User: The target is a YbaB/EbfC family nucleoid-associated protein from Actinomycetota.

Target sequence: MDGDLDRRLAAMVQQAQVQAQQIQDVQREIGVSTVTGRAGNGMVNVTVRGTGQITDISIDPDAVRYYDAGTLGAVVLEAVNDGVRRAVTLARDRYAEVMPDTRPFDQVLAQLDDGTQRGRPTDDTGTDYGSW

Starting nanobody, numbered sequentially along the chain: QVQLVESGGGLVQAGGSLRLSCAASGITFSDSNVAWYRQDPGKQRALVARIITGGITLYDDSVKGRFTISRDNAKNTVHLQMNSLKPEDTAVYYCNAFDVDTRERYWGQGTQVTVSS

This is the structural model for those sequences.
């Protein structure tokens, strides 16, 4: 009786330790991974760590010649948002293998998609749009 | 039904090369994390290389610079190019796929790689 309970408890502890190690391994893998967000037909590239930190923005000189300053800013923003979305997707897809669900990442991805739609300026005429 | 079929294993002399292939049916590799594992006699399977959705690759330190994992979405295959092979690379190599949408995991039957000194 007691020996059987001890074996069951030891097995449960071992399984929890394996799960914890797998999660730690994913965290390290994500921490050294990068993704690239792109916009402007590939002329603007943004490097984002799997953790979300933006580490580089590369702008082709042709983009500087083709776009005015305001348009170039919007293209850079588009590339940043693409990079952030890719970083969250990287984490979601990798953690899916070691966690029971990915709802937190799915919620972030949904918010990023909604936020890019809401990146349209609010109406300068003072119209109250409310939530979309 | 999902099947993963490995091929390309065999006997090769040290310093030589092999190209392993994993062909899938019933699952789409572009929507999957795909990995190669190896199993030594008496040991648990160990990760060799991984390619996740989006194309990011990861390698065990012992194979970095010698092995390359790649995916061909048109043929629904993943490859492991194994260069500069050493006798310690001798093992059974398994293809593993995890479908990130269905959260199901699949294994192939394994292919033997033997590297003679």
């Amino acid at each position: 009786m007691d020996g059987d309970l001890d074996r069951r408890l030891a097995a449960m502890v071992q399984q929890a330790q394996v799960q914890a190690q797998q999660i730690q391994d994913v965290q390290r893998e994500i921490g050294v991974s990068t993704v690239t967000g792109r916009a402007g037909n590939g002329m603007v590239n943004v490097t984002v760590r799997g953790t979300g930190q933006i580490t580089d923005i590369s702008i082709d000189p042709d983009a500087v010649r083709y776009y005015d300053a305001g348009t170039l800013g919007a293209v850079v923003l588009e590339a940043v948002n693409d990079g952030v979305r890719r970083a969250v997707t990287l984490a979601r897809d990798r953690y899916a293998e070691v966690m029971p669900d990915t709802r937190p990442f799915d919620q972030v991805l949904a918010q990023l998609d909604d936020g890019t739609q809401r990146g349209r300026p609010t109406d300068d005429t003072g119209t109250d749009y409310g939530s979309w | 039904q999902v099947q993963l079929v490995e091929s390309g294993g065999g006997l090769v002399q040290a310093g030589g090369s092999l190209r392993l292939s994993c062909a899938a049916s019933g699952i789409t590799f572009s929507d999957s994390n795909v990995a190669w594992y190896r199993q030594d006699p008496g040991k648990q399977r160990a990760l060799v290389a991984r390619i996740i959705t989006g194309g990011i690759t990861l390698y065990d330190d012992s194979v970095k610079g010698r092995f390359t994992i790649s995916r061909d979405n048109a043929k629904n295959t993943v490859h492991l190019q194994m260069n500069s092979l050493k006798p310690e690379d001798t093992a059974v190599y398994y293809c593993n796929a995890f479908d990130v949408d269905t959260r199901e995991r699949y294994w192939g039957q394994g292919t033997q790689v033997t590297v003679s000194s």

All structures and binding outcomes here are computed predictions, and none is measured.

What does changing the nanobody's isoleucine 52 to valine do to binding?

Expert: It weakens predicted binding, so the starting design stays. Valine shortens this CDR2 side chain by one carbon, but neither design has a reliable pose on the target, so contacts cannot explain the drop.

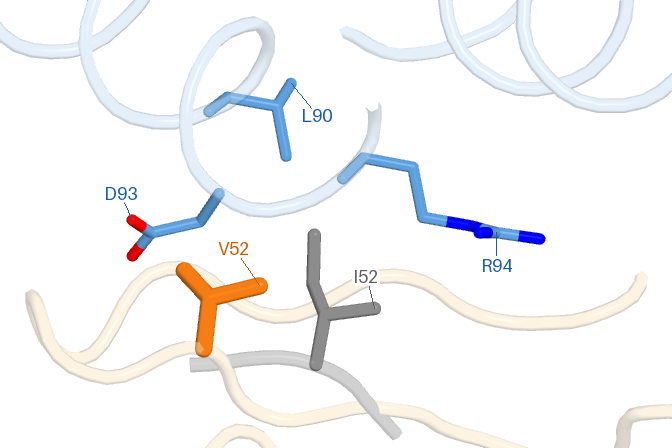
Isoleucine 52 to valine near target Leu90, Asp93 and Arg94, with the old side chain gray, the new one orange and target residues blue. Dashes in these pictures mark polar contacts in a single prediction; some don't hold up in repeat predictions, and the text doesn't count them.

User: Is a variant with threonine 53 to proline, isoleucine 56 to tryptophan and arginine 103 to alanine a stronger binder than the starting design?

Expert: No, it is predicted to be weaker and is set aside. It stiffens and bulks up CDR2 while removing a positive charge from CDR3. With the placement still uncertain, no single substitution can be blamed.

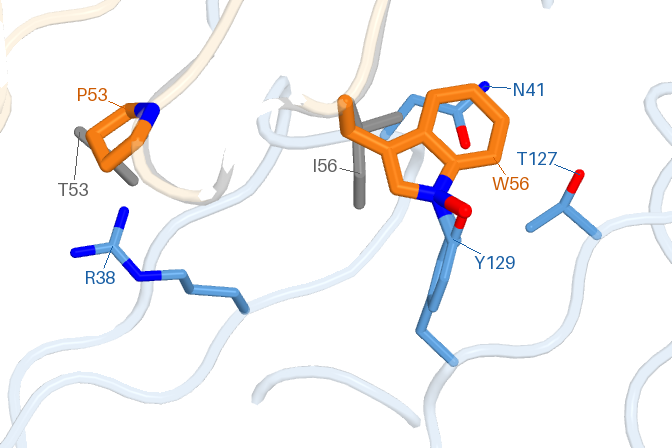
Isoleucine 56 to tryptophan and threonine 53 to proline, with target Arg38, Asn41, Thr127 and Tyr129.

User: With isoleucine 52 to valine and valine 100 to leucine together, does the nanobody hold onto the target as well as before?

Expert: Yes, and far better in the prediction, making this the best design so far. A defined pose appears along a target helix: the binder's Val52 rests against Leu90 and Asp93, and its Leu100, in CDR3, against Ala96 and Glu97. Since Val52 alone does worse, Leu100 makes the difference in this pairing, perhaps because its longer side chain reaches the helix. Both carry forward.

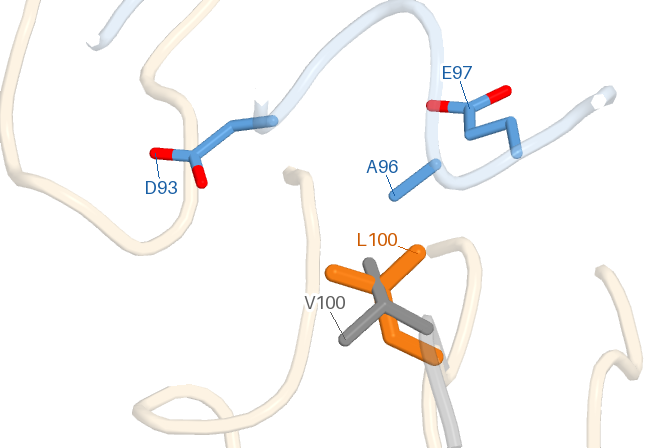
Valine 100 to leucine, with target Asp93, Ala96 and Glu97.

User: Should I prioritize valine 52 to threonine with glycine 54 to aspartate?

Expert: No, predicted binding falls sharply, and the pose becomes uncertain. In the best design so far, Val52 packs against target Leu90 and Asp93, and the Gly54 backbone hydrogen-bonds to Asp93. Threonine makes a packing side chain polar, while aspartate brings a negative charge close to another. Either could be responsible.

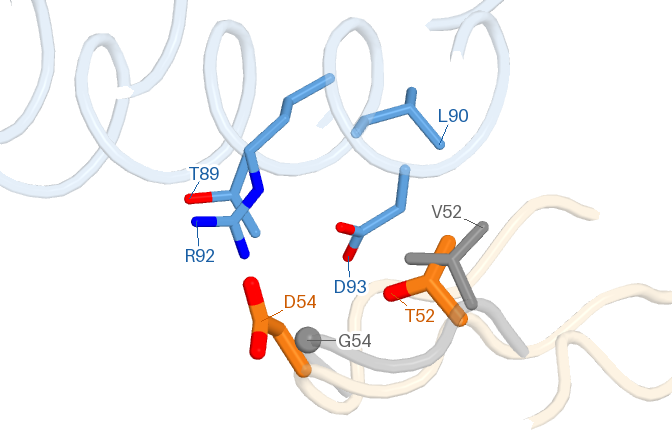
Glycine 54 to aspartate and valine 52 to threonine, with target Thr89, Leu90, Arg92 and Asp93.

User: Can I order leucine 58 to isoleucine without worrying about losing binding?

Expert: Yes, binding is expected to improve, and this becomes the best design so far. In CDR2, Ile58 keeps leucine's contacts with target Glu29 and Leu90 and adds Ser33. The framework also engages, with Leu47 against target Glu29 and Lys64 hydrogen-bonded to Thr34, although the binder's Arg103 loses its packing on Pro100. Branching nearer the backbone may seat this side of the nanobody better.

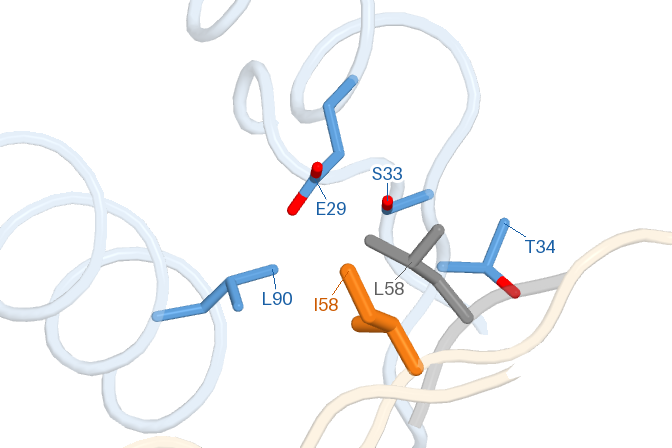
Leucine 58 to isoleucine, with target Glu29, Ser33, Thr34 and Leu90.

User: What do asparagine 33 to serine, arginine 50 to methionine and isoleucine 56 to leucine do together?

Expert: They greatly weaken predicted binding and leave no dependable pose. Asn33, in CDR1, hydrogen-bonds to target Glu97 and the backbone of Asp93. Arg50 forms a salt bridge with target Glu29 and lies against Arg94 despite their like charges, while Ile56 covers Arg86, Thr89 and Leu90. Serine's shorter reach and methionine's lack of charge are plausible causes, but the three effects cannot be separated.

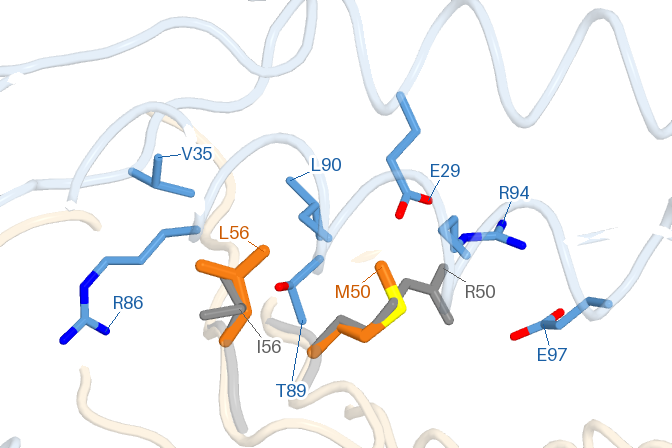
Isoleucine 56 to leucine and arginine 50 to methionine, with target residues including Glu29, Arg86, Leu90 and Arg94.

User: Is the variant with glycine 55 to tyrosine, threonine 57 to serine and arginine 105 to leucine stronger than the best design so far?

Expert: No, it is modelled as weaker. Gly55 and Thr57 only graze the target; Tyr55 gains a hydrogen bond to target Arg86, while Ser57 makes no lasting contact. Leu105 gives up arginine's salt bridge to target Glu97.

The pose shifts too. The binder's Arg50 now pairs with Glu97, and Phe98 and Leu100 gain packing, but the Gly54 bond to Asp93 and some packing by Leu47 and Ile56 disappear. The gains apparently do not cover the losses.

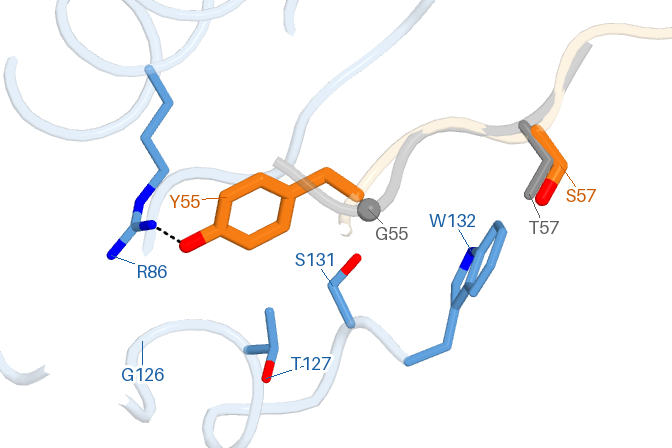
Glycine 55 to tyrosine and threonine 57 to serine, with target residues including Arg86, Thr127 and Trp132.

User: Does the asparagine 33 to proline variant hold on as well as before?

Expert: No, it is predicted to hold far less well, with no settled pose. Proline cannot replace asparagine's hydrogen bonds to target Glu97 and the Asp93 backbone, and it may also distort CDR1. This lone substitution suggests that Asn33 matters.

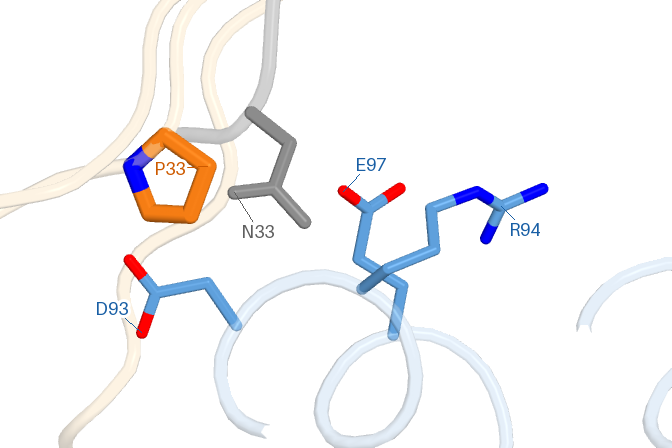
Asparagine 33 to proline, with target Asp93, Arg94 and Glu97.

User: Should I prioritize threonine 53 to arginine, glycine 54 to serine and glutamate 104 to glutamine as a set?

Expert: Yes, predicted binding rises, and all three carry into a new best design so far. Where Thr53 hydrogen-bonds to target Asp93, Arg53 packs against it and forms a salt bridge, despite the target's positive Arg92 nearby. Ser54 keeps the backbone bond to Asp93 and adds another hydrogen bond. The binder's Arg103 also regains its contact with Pro100.

Position 104 has no persistent contact either way. Closer engagement of Asp93 is a likely explanation, though no substitution is tested alone.

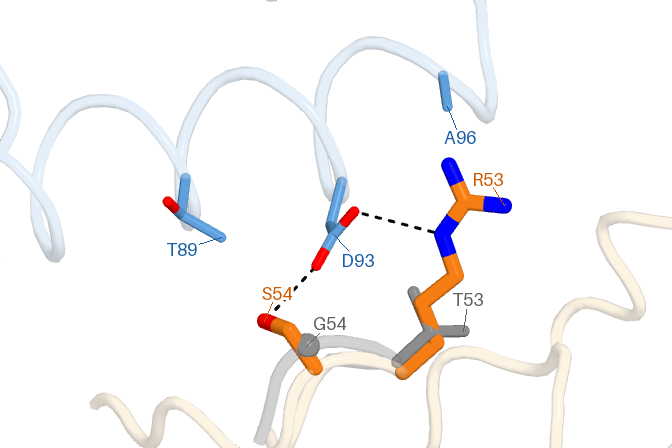
Glycine 54 to serine and threonine 53 to arginine, with target Thr89, Asp93 and Ala96.

User: Can I order isoleucine 58 to valine with arginine 103 to methionine without losing binding?

Expert: No, binding is expected to drop steeply, and the placement is no longer reliable. Valine has less bulk to span target Glu29, Ser33 and Leu90. Arg103 hydrogen-bonds to the backbone of target Ala96 and Glu97 and rests on Pro100; methionine offers a long chain but cannot donate those bonds. Both could contribute.

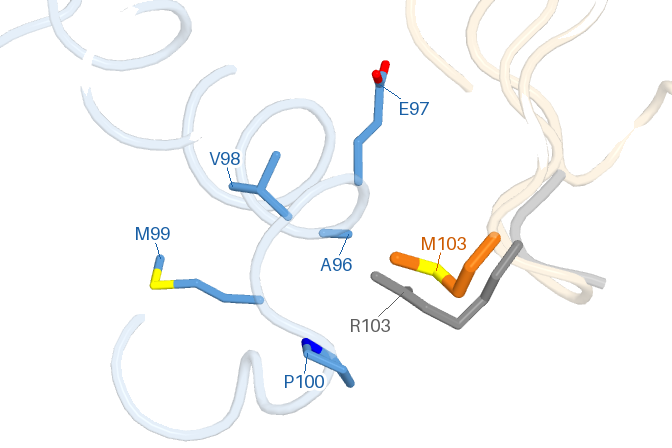
Arginine 103 to methionine, with the target stretch from Ala96 to Pro100.

User: What happens with isoleucine 58 to leucine, phenylalanine 98 to tyrosine and arginine 103 to glutamate?

Expert: Predicted binding weakens greatly, and no clear pose remains. Leu58 undoes an earlier gain, and Tyr98 adds a hydroxyl to a ring that packs on target Glu97. Glu103 replaces a hydrogen-bond donor with a negative charge near backbone oxygens and Glu97. Leu58 supports a pose in an earlier design, so it is unlikely to be the whole cause.

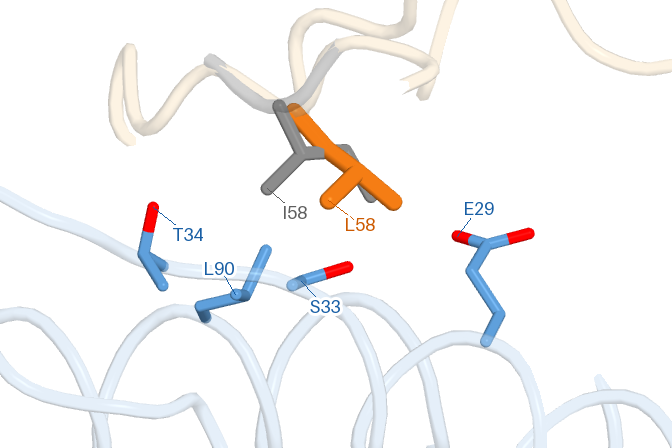
Isoleucine 58 to leucine, with target Glu29, Ser33, Thr34 and Leu90.

User: Does isoleucine 56 to aspartate with isoleucine 58 to tyrosine make a stronger binder?

Expert: No, a much weaker one by prediction. Ile56 packs on target Arg86, Thr89 and Leu90, whereas Asp56 only brushes Val35 and Leu90. Tyr58 keeps Glu29 and reaches Val32, but loses Ser33 and Leu90.

CDR3 gains some contacts, yet the binder's Leu47 leaves Glu29, and Val52 and the Ser54 backbone let go of Asp93. A charge and a large ring together seem to fit poorly around the nonpolar Leu90.

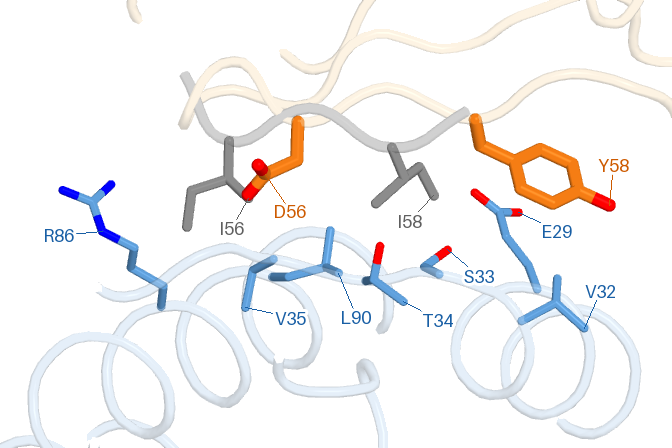
Isoleucine 58 to tyrosine and isoleucine 56 to aspartate, with target residues including Glu29, Val32, Arg86 and Leu90.

User: Does the nanobody hold on as well with valine 34 to leucine, isoleucine 56 to glycine and aspartate 101 to threonine?

Expert: Yes, about as well in the prediction, so the best design so far is unchanged. Binder positions 34 and 101 make no regular contact before or after. Gly56 gives up isoleucine's packing, retaining only a faint touch on target Leu90.

Meanwhile Asn33 gains packing on target Glu97, Val52 reaches Arg94, and Lys64 moves its hydrogen bond from Thr34 to the Val32 backbone. Ile56 therefore looks dispensable, at least alongside these substitutions.

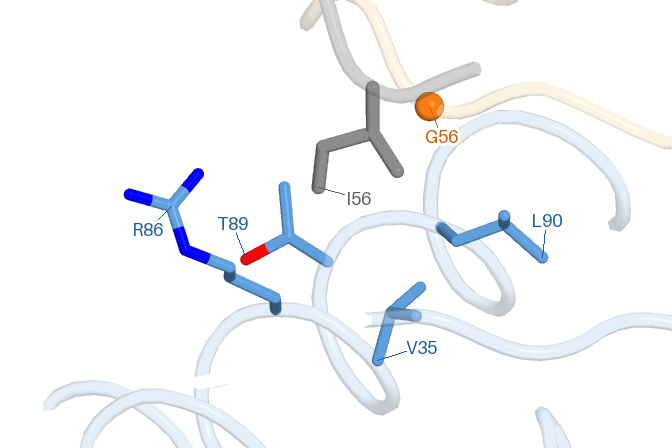
Isoleucine 56 to glycine, with target Val35, Arg86, Thr89 and Leu90.

User: Should I prioritize arginine 105 to serine?

Expert: No, predicted binding falls a long way, and the pose becomes doubtful. Arg105, in CDR3, forms a salt bridge with target Glu97 while sitting near the like-charged Arg94. Serine is short and neutral, and losing the bridge appears to cost much more than any relief from repulsion. That fits the weaker Leu105 variant too.

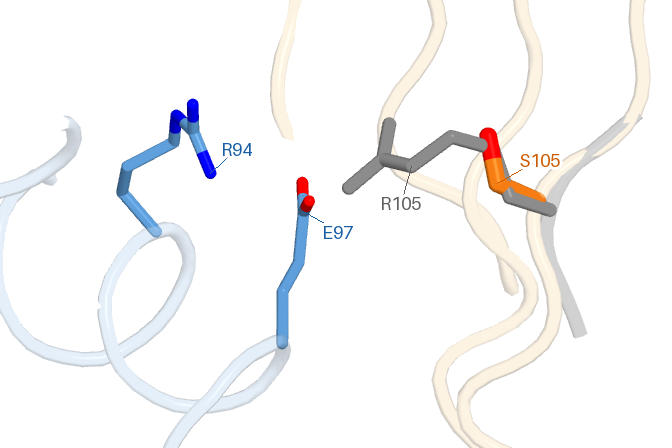
Arginine 105 to serine, with target Arg94 and Glu97.

User: Can I order asparagine 33 to tyrosine, arginine 53 to asparagine and arginine 105 to asparagine without risking binding?

Expert: No, binding is expected to drop heavily, with no convincing pose. The two new asparagines cannot form the salt bridges that Arg53 makes with target Asp93 and Arg105 with Glu97. Tyrosine also puts a bulky ring where Asn33 bonds to both those target residues. Any of these could hurt.

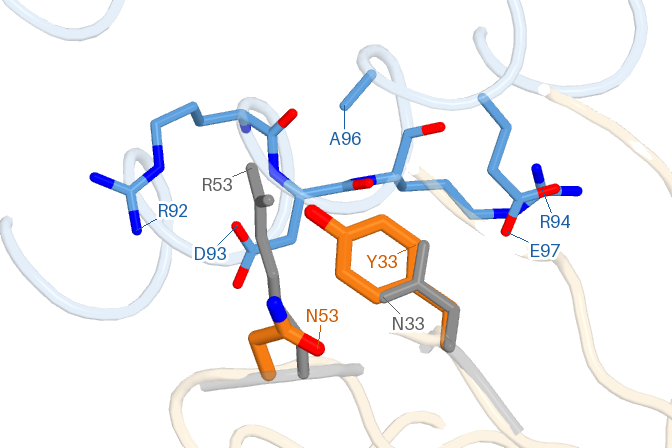
Asparagine 33 to tyrosine and arginine 53 to asparagine, with target residues including Arg92, Asp93 and Glu97.

User: What does arginine 103 to serine do by itself?

Expert: It greatly weakens predicted binding and leaves the pose unresolved. Arginine reaches the backbone of target Ala96 and Glu97, near the helix's end, and lies against Pro100. Serine is probably too short for either job. Since the methionine and glutamate variants also fare badly, length and positively charged donor groups may both matter.

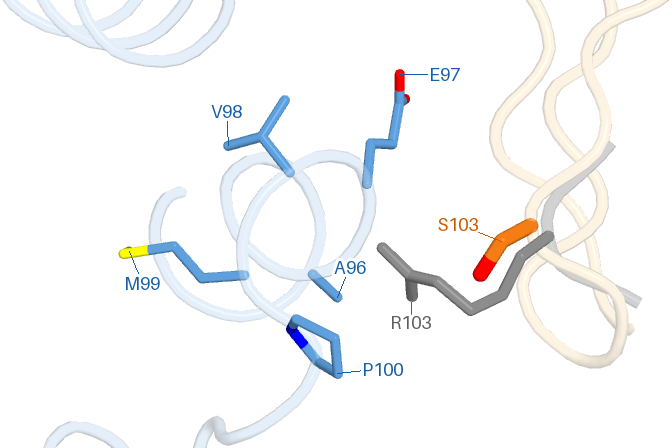
Arginine 103 to serine, with the target stretch from Ala96 to Pro100.

User: Is the variant with isoleucine 56 to tryptophan, arginine 103 to valine and arginine 105 to asparagine stronger than the best design so far?

Expert: No, it is predicted to be far weaker, and it sits differently. Trp56 lies against target Val26, Glu29 and Arg94 instead of Arg86, Thr89 and Leu90. Both CDR3 positions leave the Glu97 region: the Val103 backbone bonds to target Gln15, and Asn105 packs on Gln15 and Val18. Losing both arginines plausibly frees the loop, though tryptophan's share is unknown.

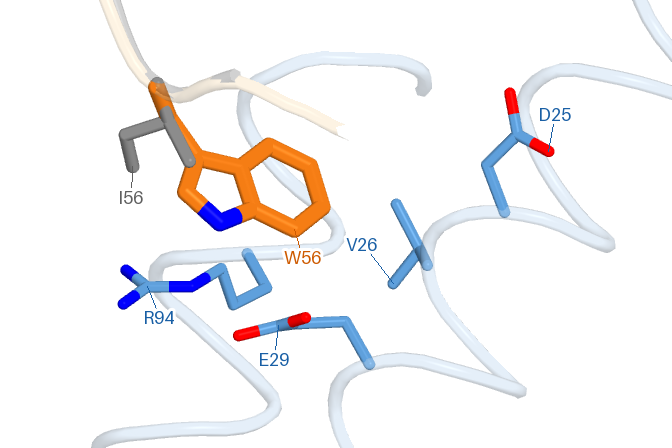
Isoleucine 56 to tryptophan, with target Asp25, Val26, Glu29 and Arg94.

User: Which design is best overall, and what does this target want from a binder?

Expert: The best carries Val52, Arg53, Ser54, Ile58, Leu100 and Gln104. It is predicted to bind far better than the starting nanobody, with a confidently modelled interface.

Its sequence: QVQLVESGGGLVQAGGSLRLSCAASGITFSDSNVAWYRQDPGKQRALVARIVRSGITIYDDSVKGRFTISRDNAKNTVHLQMNSLKPEDTAVYYCNAFDLDTRQRYWGQGTQVTVSS

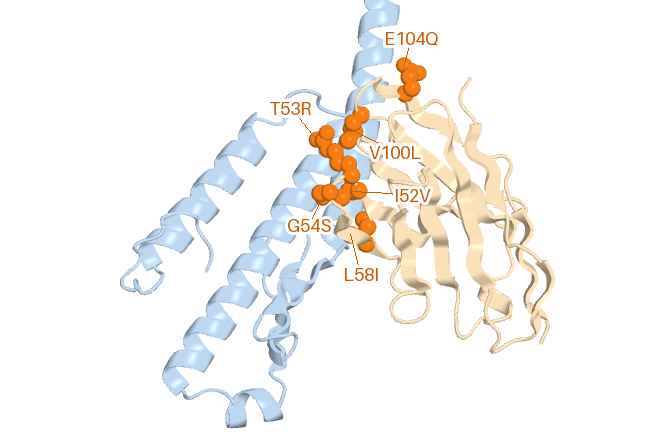
The whole complex, with the target pale blue, the binder pale orange and side chains that differ from the start as orange spheres.

The predictions favor hydrogen-bond donors and positive charges around the target's Asp93 and Glu97. The binder's Arg53 and Ser54 engage Asp93, Arg105 pairs with Glu97, Asn33 links the two, and Arg103 holds the backbone at the helix's end. Single substitutions give the clearest support to Asn33, Arg103 and Arg105.

They also favor medium-sized nonpolar side chains: Leu100 against target Ala96 and Glu97, and Ile58 between Glu29, Ser33 and Leu90. Val52 and Phe98 add packing, while Arg50, Leu47 and Lys64 hold the target's Glu29 and Thr34 side. Binder position 56 seems able to do without its side chain.

The predictions argue against shortening or neutralizing the CDR3 arginines and against proline at binder position 33. Less certainly, because these come only in combinations, they disfavor acidic residues facing target Asp93 or Glu97, and charges or large rings against Leu90.